# Minibinder variants against a DUF4864 protein

The target is a DUF4864 domain-containing protein from Hyphomicrobiales, and the sequence used here may cover just one domain of it. The binder is a helical minibinder of 68 residues.

Target sequence: MRRLLAPALLLAAVSAVSAPSRAAEAEADPAIQSTIASQIAAFGRGDAAEAESFASPGIKAMFPDASAFYGMVKQSYAPLVHPRSTHFEPTVTAEGGTIQHVTVVDADGVVWTAVYAMEKVDGRWAISGCTLVKSKETTA

Starting binder: SEKEELQKKMVQAGMYTPQQKEEEFEKTIEEAFKMAKDEEDYELTKKSYKDNKLLLKSVQEILKEQNQ

Predicted complex (target, then binder):
Amino acid sequence: MRRLLAPALLLAAVSAVSAPSRAAEAEADPAIQSTIASQIAAFGRGDAAEAESFASPGIKAMFPDASAFYGMVKQSYAPLVHPRSTHFEPTVTAEGGTIQHVTVVDADGVVWTAVYAMEKVDGRWAISGCTLVKSKETTA
Amino acid sequence: SEKEELQKKMVQAGMYTPQQKEEEFEKTIEEAFKMAKDEEDYELTKKSYKDNKLLLKSVQEILKEQNQ
């Protein structure tokens, strides 16, 4: 009596949309990328309170206030304050933690790898450490 | 307080430069373990050590790749 046609139409559309690049499965965790990108944006705006809000409780406890935290960042992590560009490498989860590499071109065109240690606090990602490694090349 | 100083030491270990980090990291962590007075301090120091070892290992891999 009816109509056995509807199922076939849905399969074709889904297949075309579901063709992700396989490189996308090796990309950065979107939540980690959002956390780091938001902190870097806050550095560029000079929003010390927002920038510190992405740091882990251990880092926050180290500084008397957000202005002190941002002062340390400007002195020791200047490449992150006004980067020309950032590129997120695939997130790596290993025993004991999560590491995120970000290729950073600073305001002077110098290339760095920022190595972030990430900690999940109450279901949200926070930055528990960062080290800058200067690239051998300075071309951007 | 001593607890605040312990936390500060552990965060500083994660913020040292790669060249200083190997030697200064181990010194700073050793000092933090000596300062740990209770189980909470000890567990915090263990966590910081693990997190910063992963950071250090990742940095060493980058530097190795840059040399070859």

The site centers on a face of target strands carrying I99, H101, V115, A117, T131 and V133. It is largely nonpolar, with charges at E119 and the loop residue K136. Nearby lies a mostly helical region that includes target A61, M62, F63 and Y77. The starting binder lays helix 3 across the strands, while P18 on its helix 1 touches target T131.

All structures here are computed, and every statement about binding rests on a prediction rather than a measurement. Each trial mutates the best design so far and is compared with it.

## 1. P18M

For P18M, the model expects binding to rise sharply. The proline in helix 1 touches only target T131, whereas methionine reaches Y77 as well. Its long, flexible side chain plausibly helps by spanning the strand and helical parts of the site. Binder helix 3 also gains contacts, including L44 against target A61 and a hydrogen bond from D51 to target S128. P18M is carried forward.

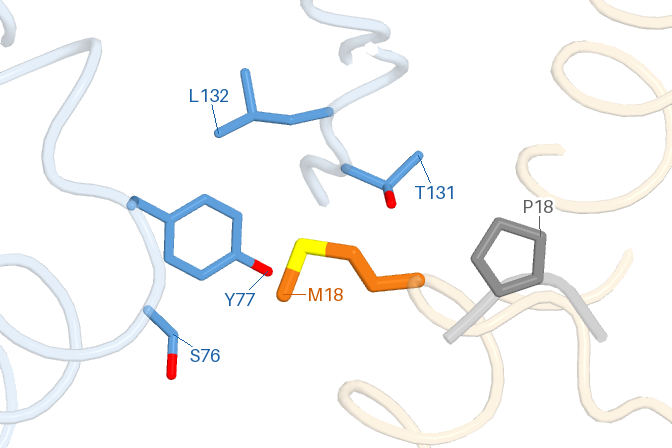
P18M near target Y77, T131 and L132, with the old binder laid onto the new pose, the old side chain gray, the new one orange and target residues blue. The close-ups each come from a single predicted structure, whose polar contacts are dashed; only those that persist from model to model count as bonds in the text.

## 2. L54Y

With L54Y, predicted binding weakens greatly. Leucine in helix 3 rests on target G97 and I99, and tyrosine adds G96. However, binder Q7, M10 and V11 lose contacts with target M62 or F63. The bulky ring may alter how the binder sits, at the expense of helix 1. L54 stays.

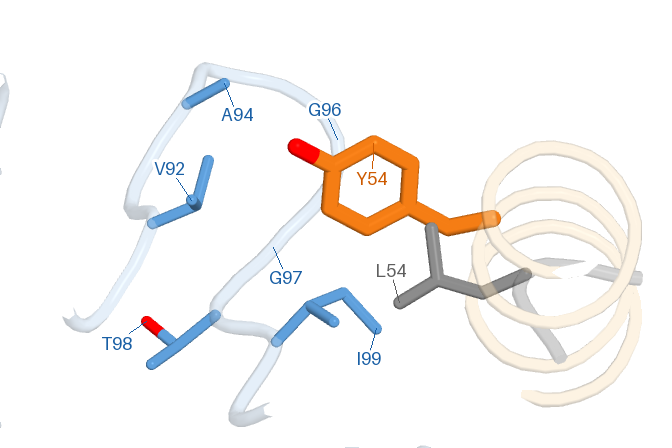
L54Y beside target G96, G97 and I99.

## 3. S48E/L63Y/Q66E

I'd call S48E/L63Y/Q66E a heavy loser for predicted binding. All three sit in helix 3. E48 presses closer to target M62 than serine does, Y63 keeps leucine's contact with target V133, and E66 settles on target K136, which glutamine only grazes. Meanwhile binder V11 loses target F63, and binder L44 loses target G58 and A61. Those losses may explain the drop, but no single mutation can be blamed. None is kept.

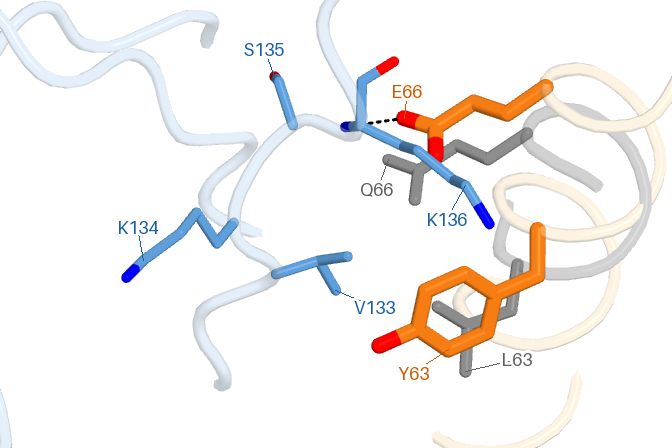
Q66E and L63Y with target V133, K134, S135 and K136.

## 4. Q66N

Here's what Q66N does to this binder: it lowers predicted affinity. Near the end of helix 3, glutamine brushes target residues V133 to K136. The shorter asparagine lies against K136 and makes a backbone hydrogen bond to it, and binder V11 gains target M62. These added contacts do not explain the decline. Q66 stays.

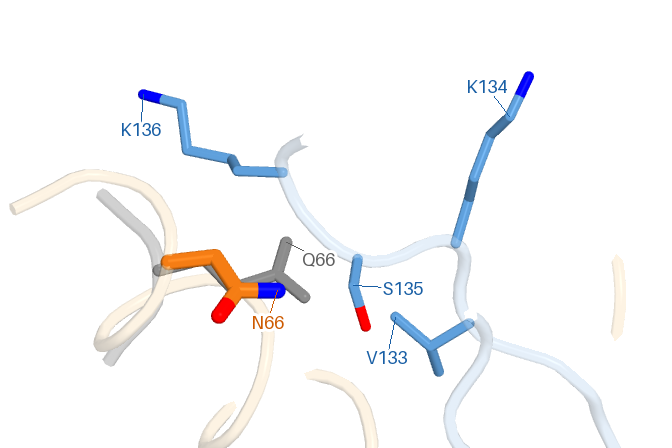
Q66N alongside target residues V133 to K136.

## 5. S58E

S58E, when placed in the best design so far, shifts modelled binding favorably. Serine in helix 3 hydrogen-bonds to target H101. Glutamate keeps that bond, lies against target I99 and V115, and forms a salt bridge with target R22. The extra length probably lets it cover nonpolar surface while its charged tip reaches polar partners. S58E is carried forward.

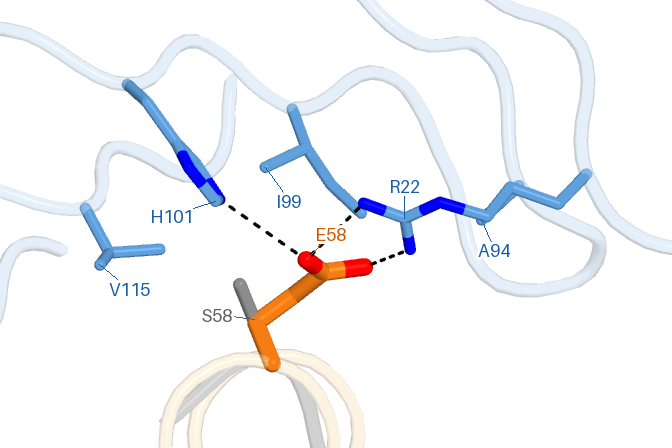
S58E among target R22, I99, H101 and V115.

## 6. Q7L

Should the binder carry Q7L, its affinity is predicted to fall. Glutamine in helix 1 hydrogen-bonds to the backbone of target A61 and touches M62 and F63. Leucine contacts target A61 and M62, but its side chain cannot form that bond, a likely cause of the decline. Binder V11 also loses target F63, and binder L44 loses target A61. Q7 stays.

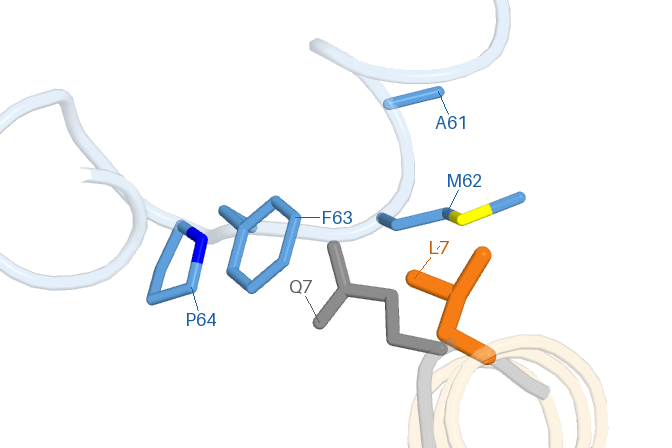
Q7L next to target A61, M62 and F63.

## 7. Q7R

For Q7R, the model expects binding to hold. Arginine gives up glutamine's contact with target F63 but retains M62 and the hydrogen bond to the A61 backbone. Set beside Q7L, this suggests that a hydrogen-bond donor matters more here than touching F63. With no clear gain, Q7 remains.

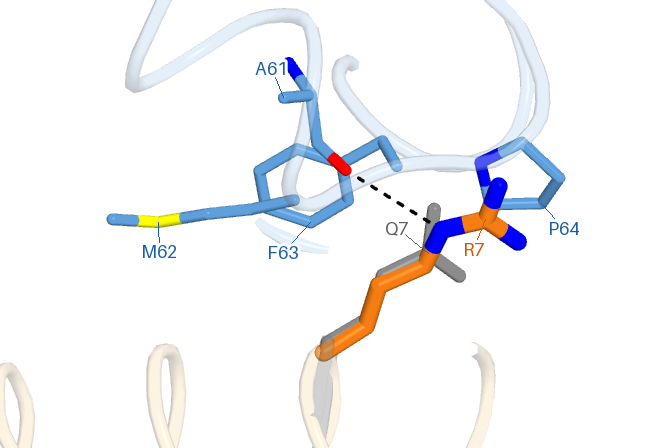
Q7R next to target A61, M62 and F63.

## 8. T17V

With T17V, predicted binding improves. Both side chains only graze target T131 from helix 1, so direct contacts say little about why, although binder L55 gains target Y116. Valine keeps threonine's branched shape while replacing a hydroxyl with a methyl, which may suit the local packing or the helix better. T17V is carried forward.

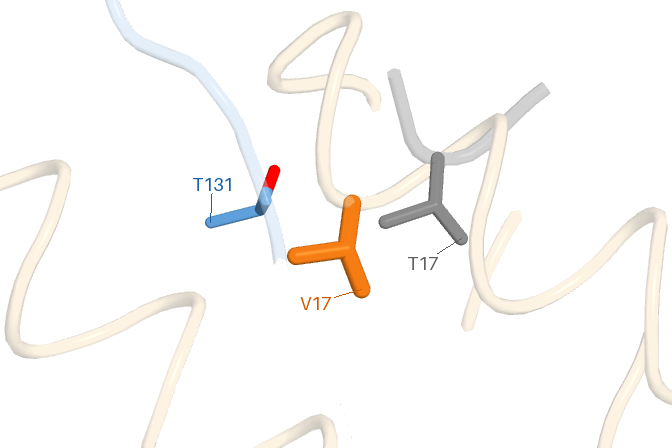
T17V near target T131.

## 9. Y42M

I'd call Y42M neutral for predicted binding. Neither residue makes lasting contact with the target from this helix 3 position, which probably explains the tolerance. Elsewhere, binder M18 picks up target L132 while binder L55 lets go of target Y116. Y42 stays.

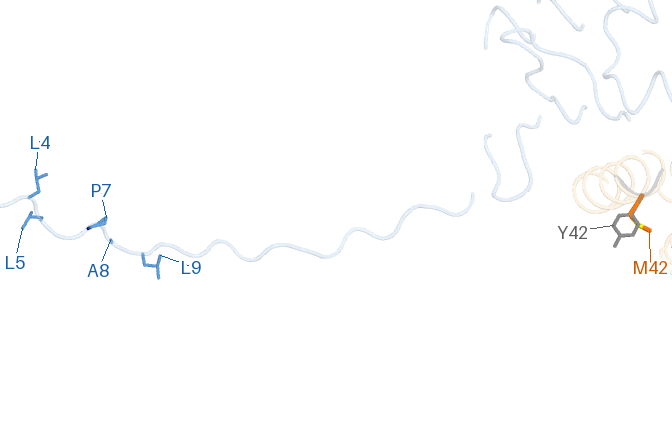
Y42M shown with target L4, L5, P7, A8 and L9.

## 10. M15R

Here's what M15R does to this binder: it keeps predicted affinity about the same. Methionine in helix 1 lies against target S76 and Y77. Arginine trades that packing for a hydrogen bond to S76, and binder L55 loses target Y116. The polar contact may roughly repay what is lost. M15 stays.

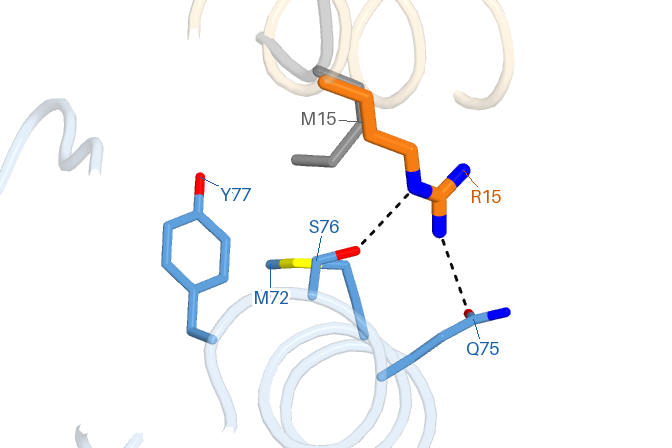
M15R beside target M72, S76 and Y77.

## 11. M10L/Q20N/E61R

M10L/Q20N/E61R, when placed in the best design so far, moves computed binding in a favorable direction. Leucine at position 10 in helix 1 contacts target M62, as methionine does. Binder positions 20, in a loop, and 61, in helix 3, have no persistent target contact before or after. Binder M18 gains target L132, while binder D51 loses its bond to target S128 and L55 loses target Y116. The contacts offer no clear explanation, and the credit cannot be divided. All three are carried forward.

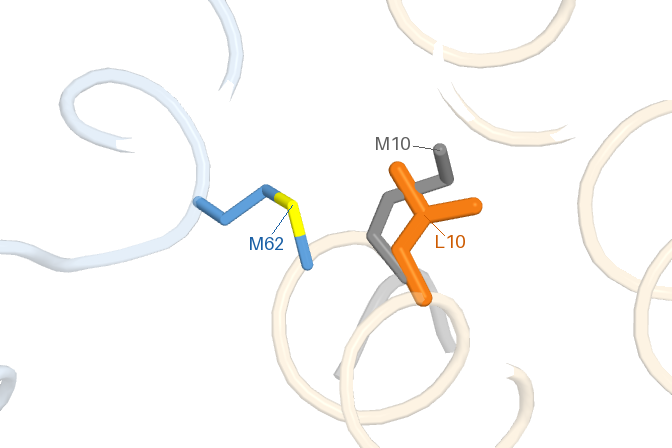
M10L beside target M62.

## 12. V11I

Should the binder carry V11I, its affinity is expected to hold steady. Valine in helix 1 touches target F63, and the slightly larger isoleucine reaches M62 too. Binder Q7 and L10 already contact that methionine, so further coverage may add little. V11 stays.

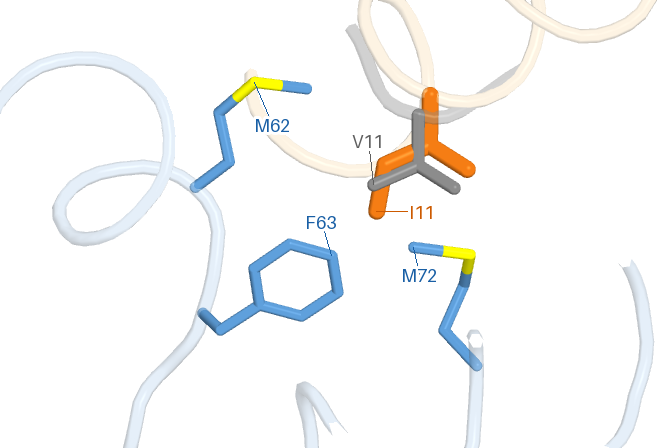
V11I with target M62, F63 and M72.

## 13. V11R/D51L/Q66I

For V11R/D51L/Q66I, the model expects binding to fall steeply. In helix 1, position 11 leaves target F63 for G58 and A61. In helix 3, D51L removes a negative charge near target E119, touches target G97 and A117, and forms a backbone-to-backbone hydrogen bond with G96. I66 still touches target K136 but lacks Q66's hydrogen bonds to K134 and K136.

The whole binder shifts, gaining some contacts while Q7 loses target A61, M62 and F63. The rearrangement seems to outweigh any relief of charge repulsion, though its cause is not isolated. The set is dropped.

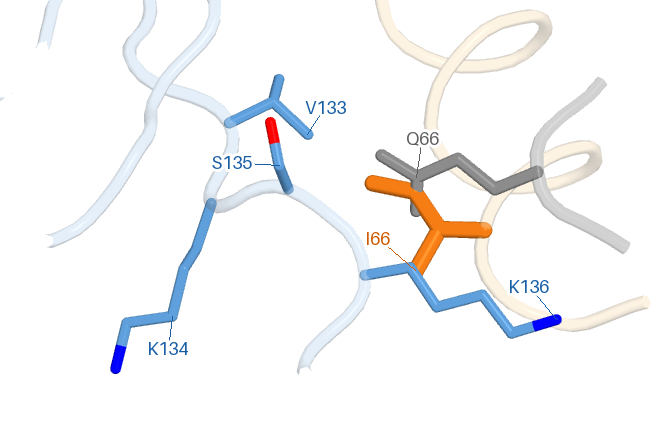
Q66I alongside target residues V133 to K136.

## 14. V17L

With V17L, modelled binding weakens. Leucine rests against target T131, which valine only skims, and binder D51 regains its hydrogen bond to target S128. These gains do not account for the result. Taken with T17V, it suggests that this helix 1 position prefers a side chain both compact and nonpolar. V17 stays.

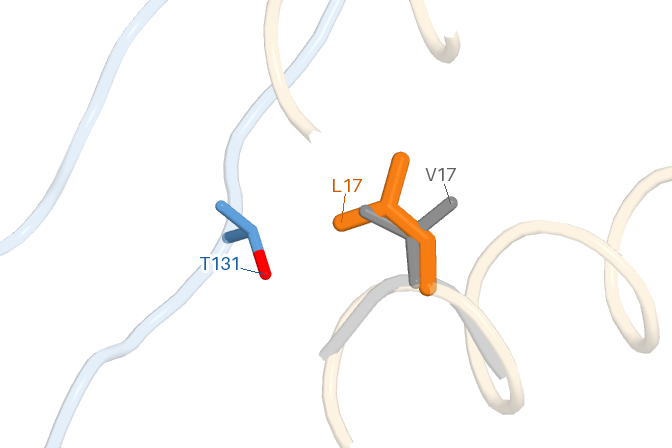
V17L near target T131.

## 15. Q66Y

I'd call Q66Y neutral for predicted binding. Tyrosine loses glutamine's hydrogen bond to the backbone of target K134 but lies against S135 and K136, keeping the backbone bond to K136. The broad ring may make up for the missing bond. Q66 stays.

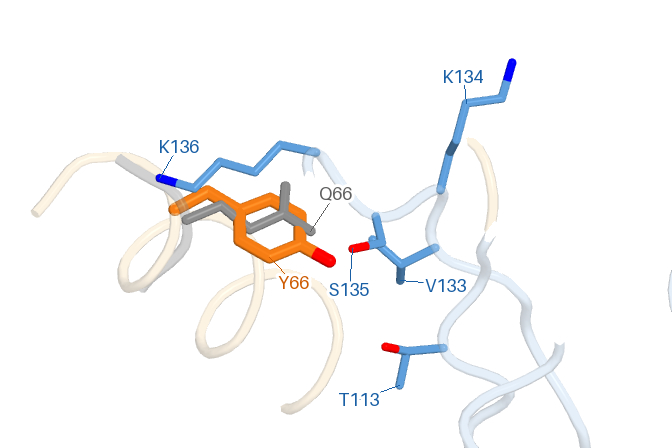
Q66Y with target K134, S135 and K136.

## 16. L54V

Here's what L54V does to this binder: it leaves computed affinity essentially unchanged. Leucine touches target G96, G97 and I99, and the shorter valine keeps G96 and I99. A smaller aliphatic side chain appears sufficient on this patch. L54 stays.

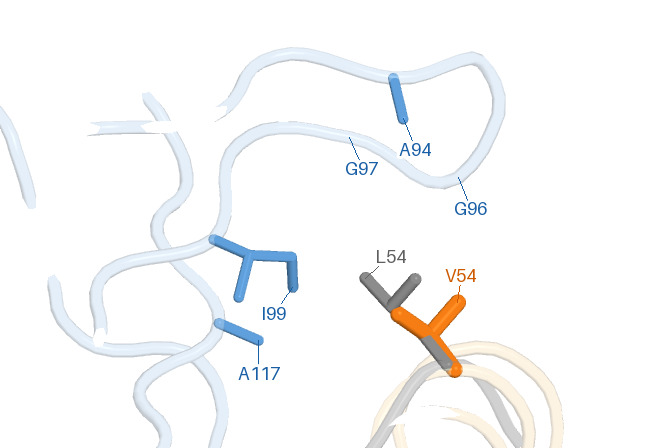
L54V beside target G96, G97 and I99.

## 17. L54M

L54M, when placed in the best design so far, leaves predicted binding about where it was. Methionine keeps leucine's contacts and adds target A117, while binder D51 bonds to target S128. With valine and methionine tolerated and tyrosine costly, the position seems to accept varied lengths more readily than a large, rigid ring. L54 stays.

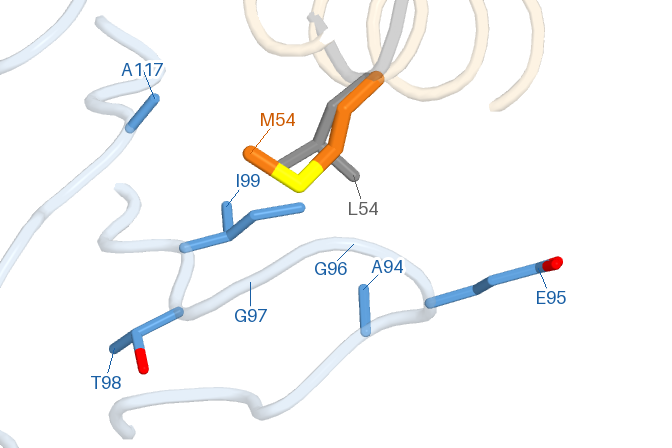
L54M among target G96, G97, I99 and A117.

## 18. K50E/E58M/I62L

Should the binder carry K50E/E58M/I62L, its affinity is predicted to fall sharply. Before these helix 3 mutations, K50 grazes target G96, E58 bonds to target H101 and covers I99 and V115, and I62 sits on target H101, T113 and V133. The variant cannot be placed reliably on the target, so its contacts are unknown. The charge reversal, the loss of glutamate's polar tip and the altered branching could each contribute. None is kept.

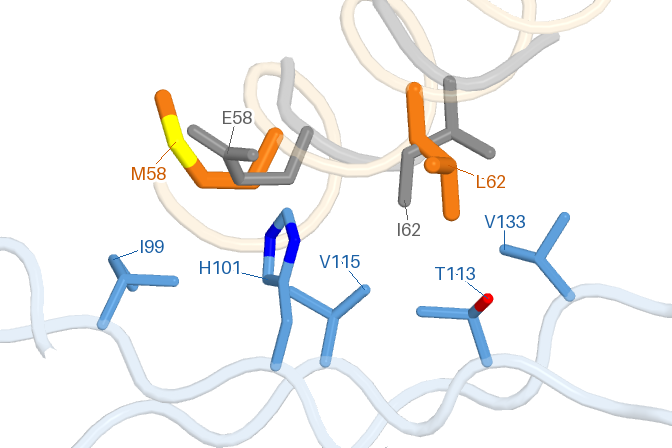
I62L and E58M with target I99, H101, T113, V115 and V133.

## 19. I62S

For I62S, the model expects a large drop in binding. Isoleucine in helix 3 spans target H101, T113 and V133, whereas serine reaches only V133. Binder L54 also loses target G97. A small polar side chain probably leaves this part of the strand face poorly covered. I62 stays.

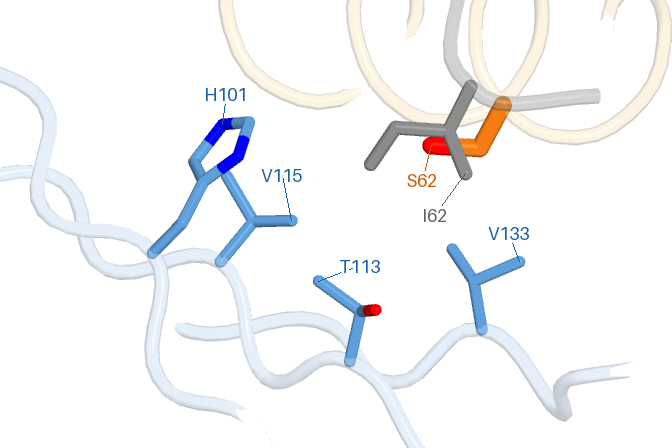
I62S facing target H101, T113 and V133.

## The best design and what the target wants

The best design overall carries M10L/T17V/P18M/Q20N/S58E/E61R. It is predicted to bind far better than the start, and its interface is modelled with confidence.

Final binder: SEKEELQKKLVQAGMYVMQNKEEEFEKTIEEAFKMAKDEEDYELTKKSYKDNKLLLKEVQRILKEQNQ

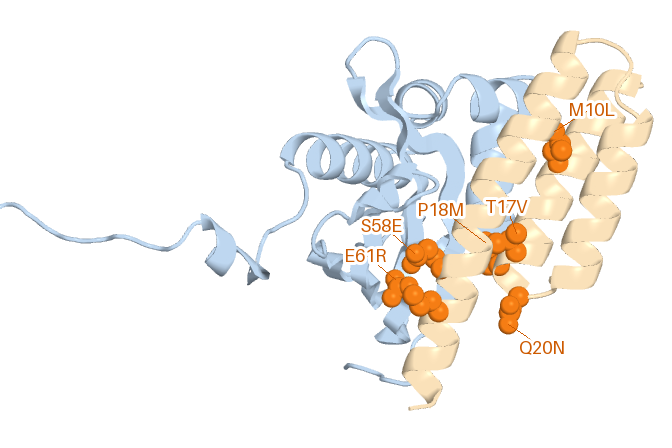
The final complex, with the target pale blue, the binder pale orange and side chains that differ from the start as orange spheres.

The predictions favor a binder that covers the strand face with helix 3 and holds the helical region with helix 1. On helix 3, binder L54, L55, V59, I62 and L63 form a nonpolar stripe running from target G96 and I99 to V133. Position 62 favors isoleucine's bulk over serine, and position 54 accepts leucine, valine or methionine. At position 58, glutamate combines packing with a hydrogen bond to target H101. At position 66, glutamine or tyrosine suits the target's end near K136.

On helix 1, the predictions favor methionine at 18 reaching target Y77, a compact valine at 17, and a hydrogen-bond donor at 7 for the backbone of target A61. Nonpolar binder residues at 10 and 11 cover target M62 and F63, while position 15 accepts either methionine's packing or arginine's hydrogen bond.

The substitutions to avoid, by these predictions, are tyrosine at 54, serine at 62, leucine at 7 or 17, and asparagine at 66. An added local contact does not ensure better predicted binding, particularly when helix 1 loses its hold on target A61, M62 or F63.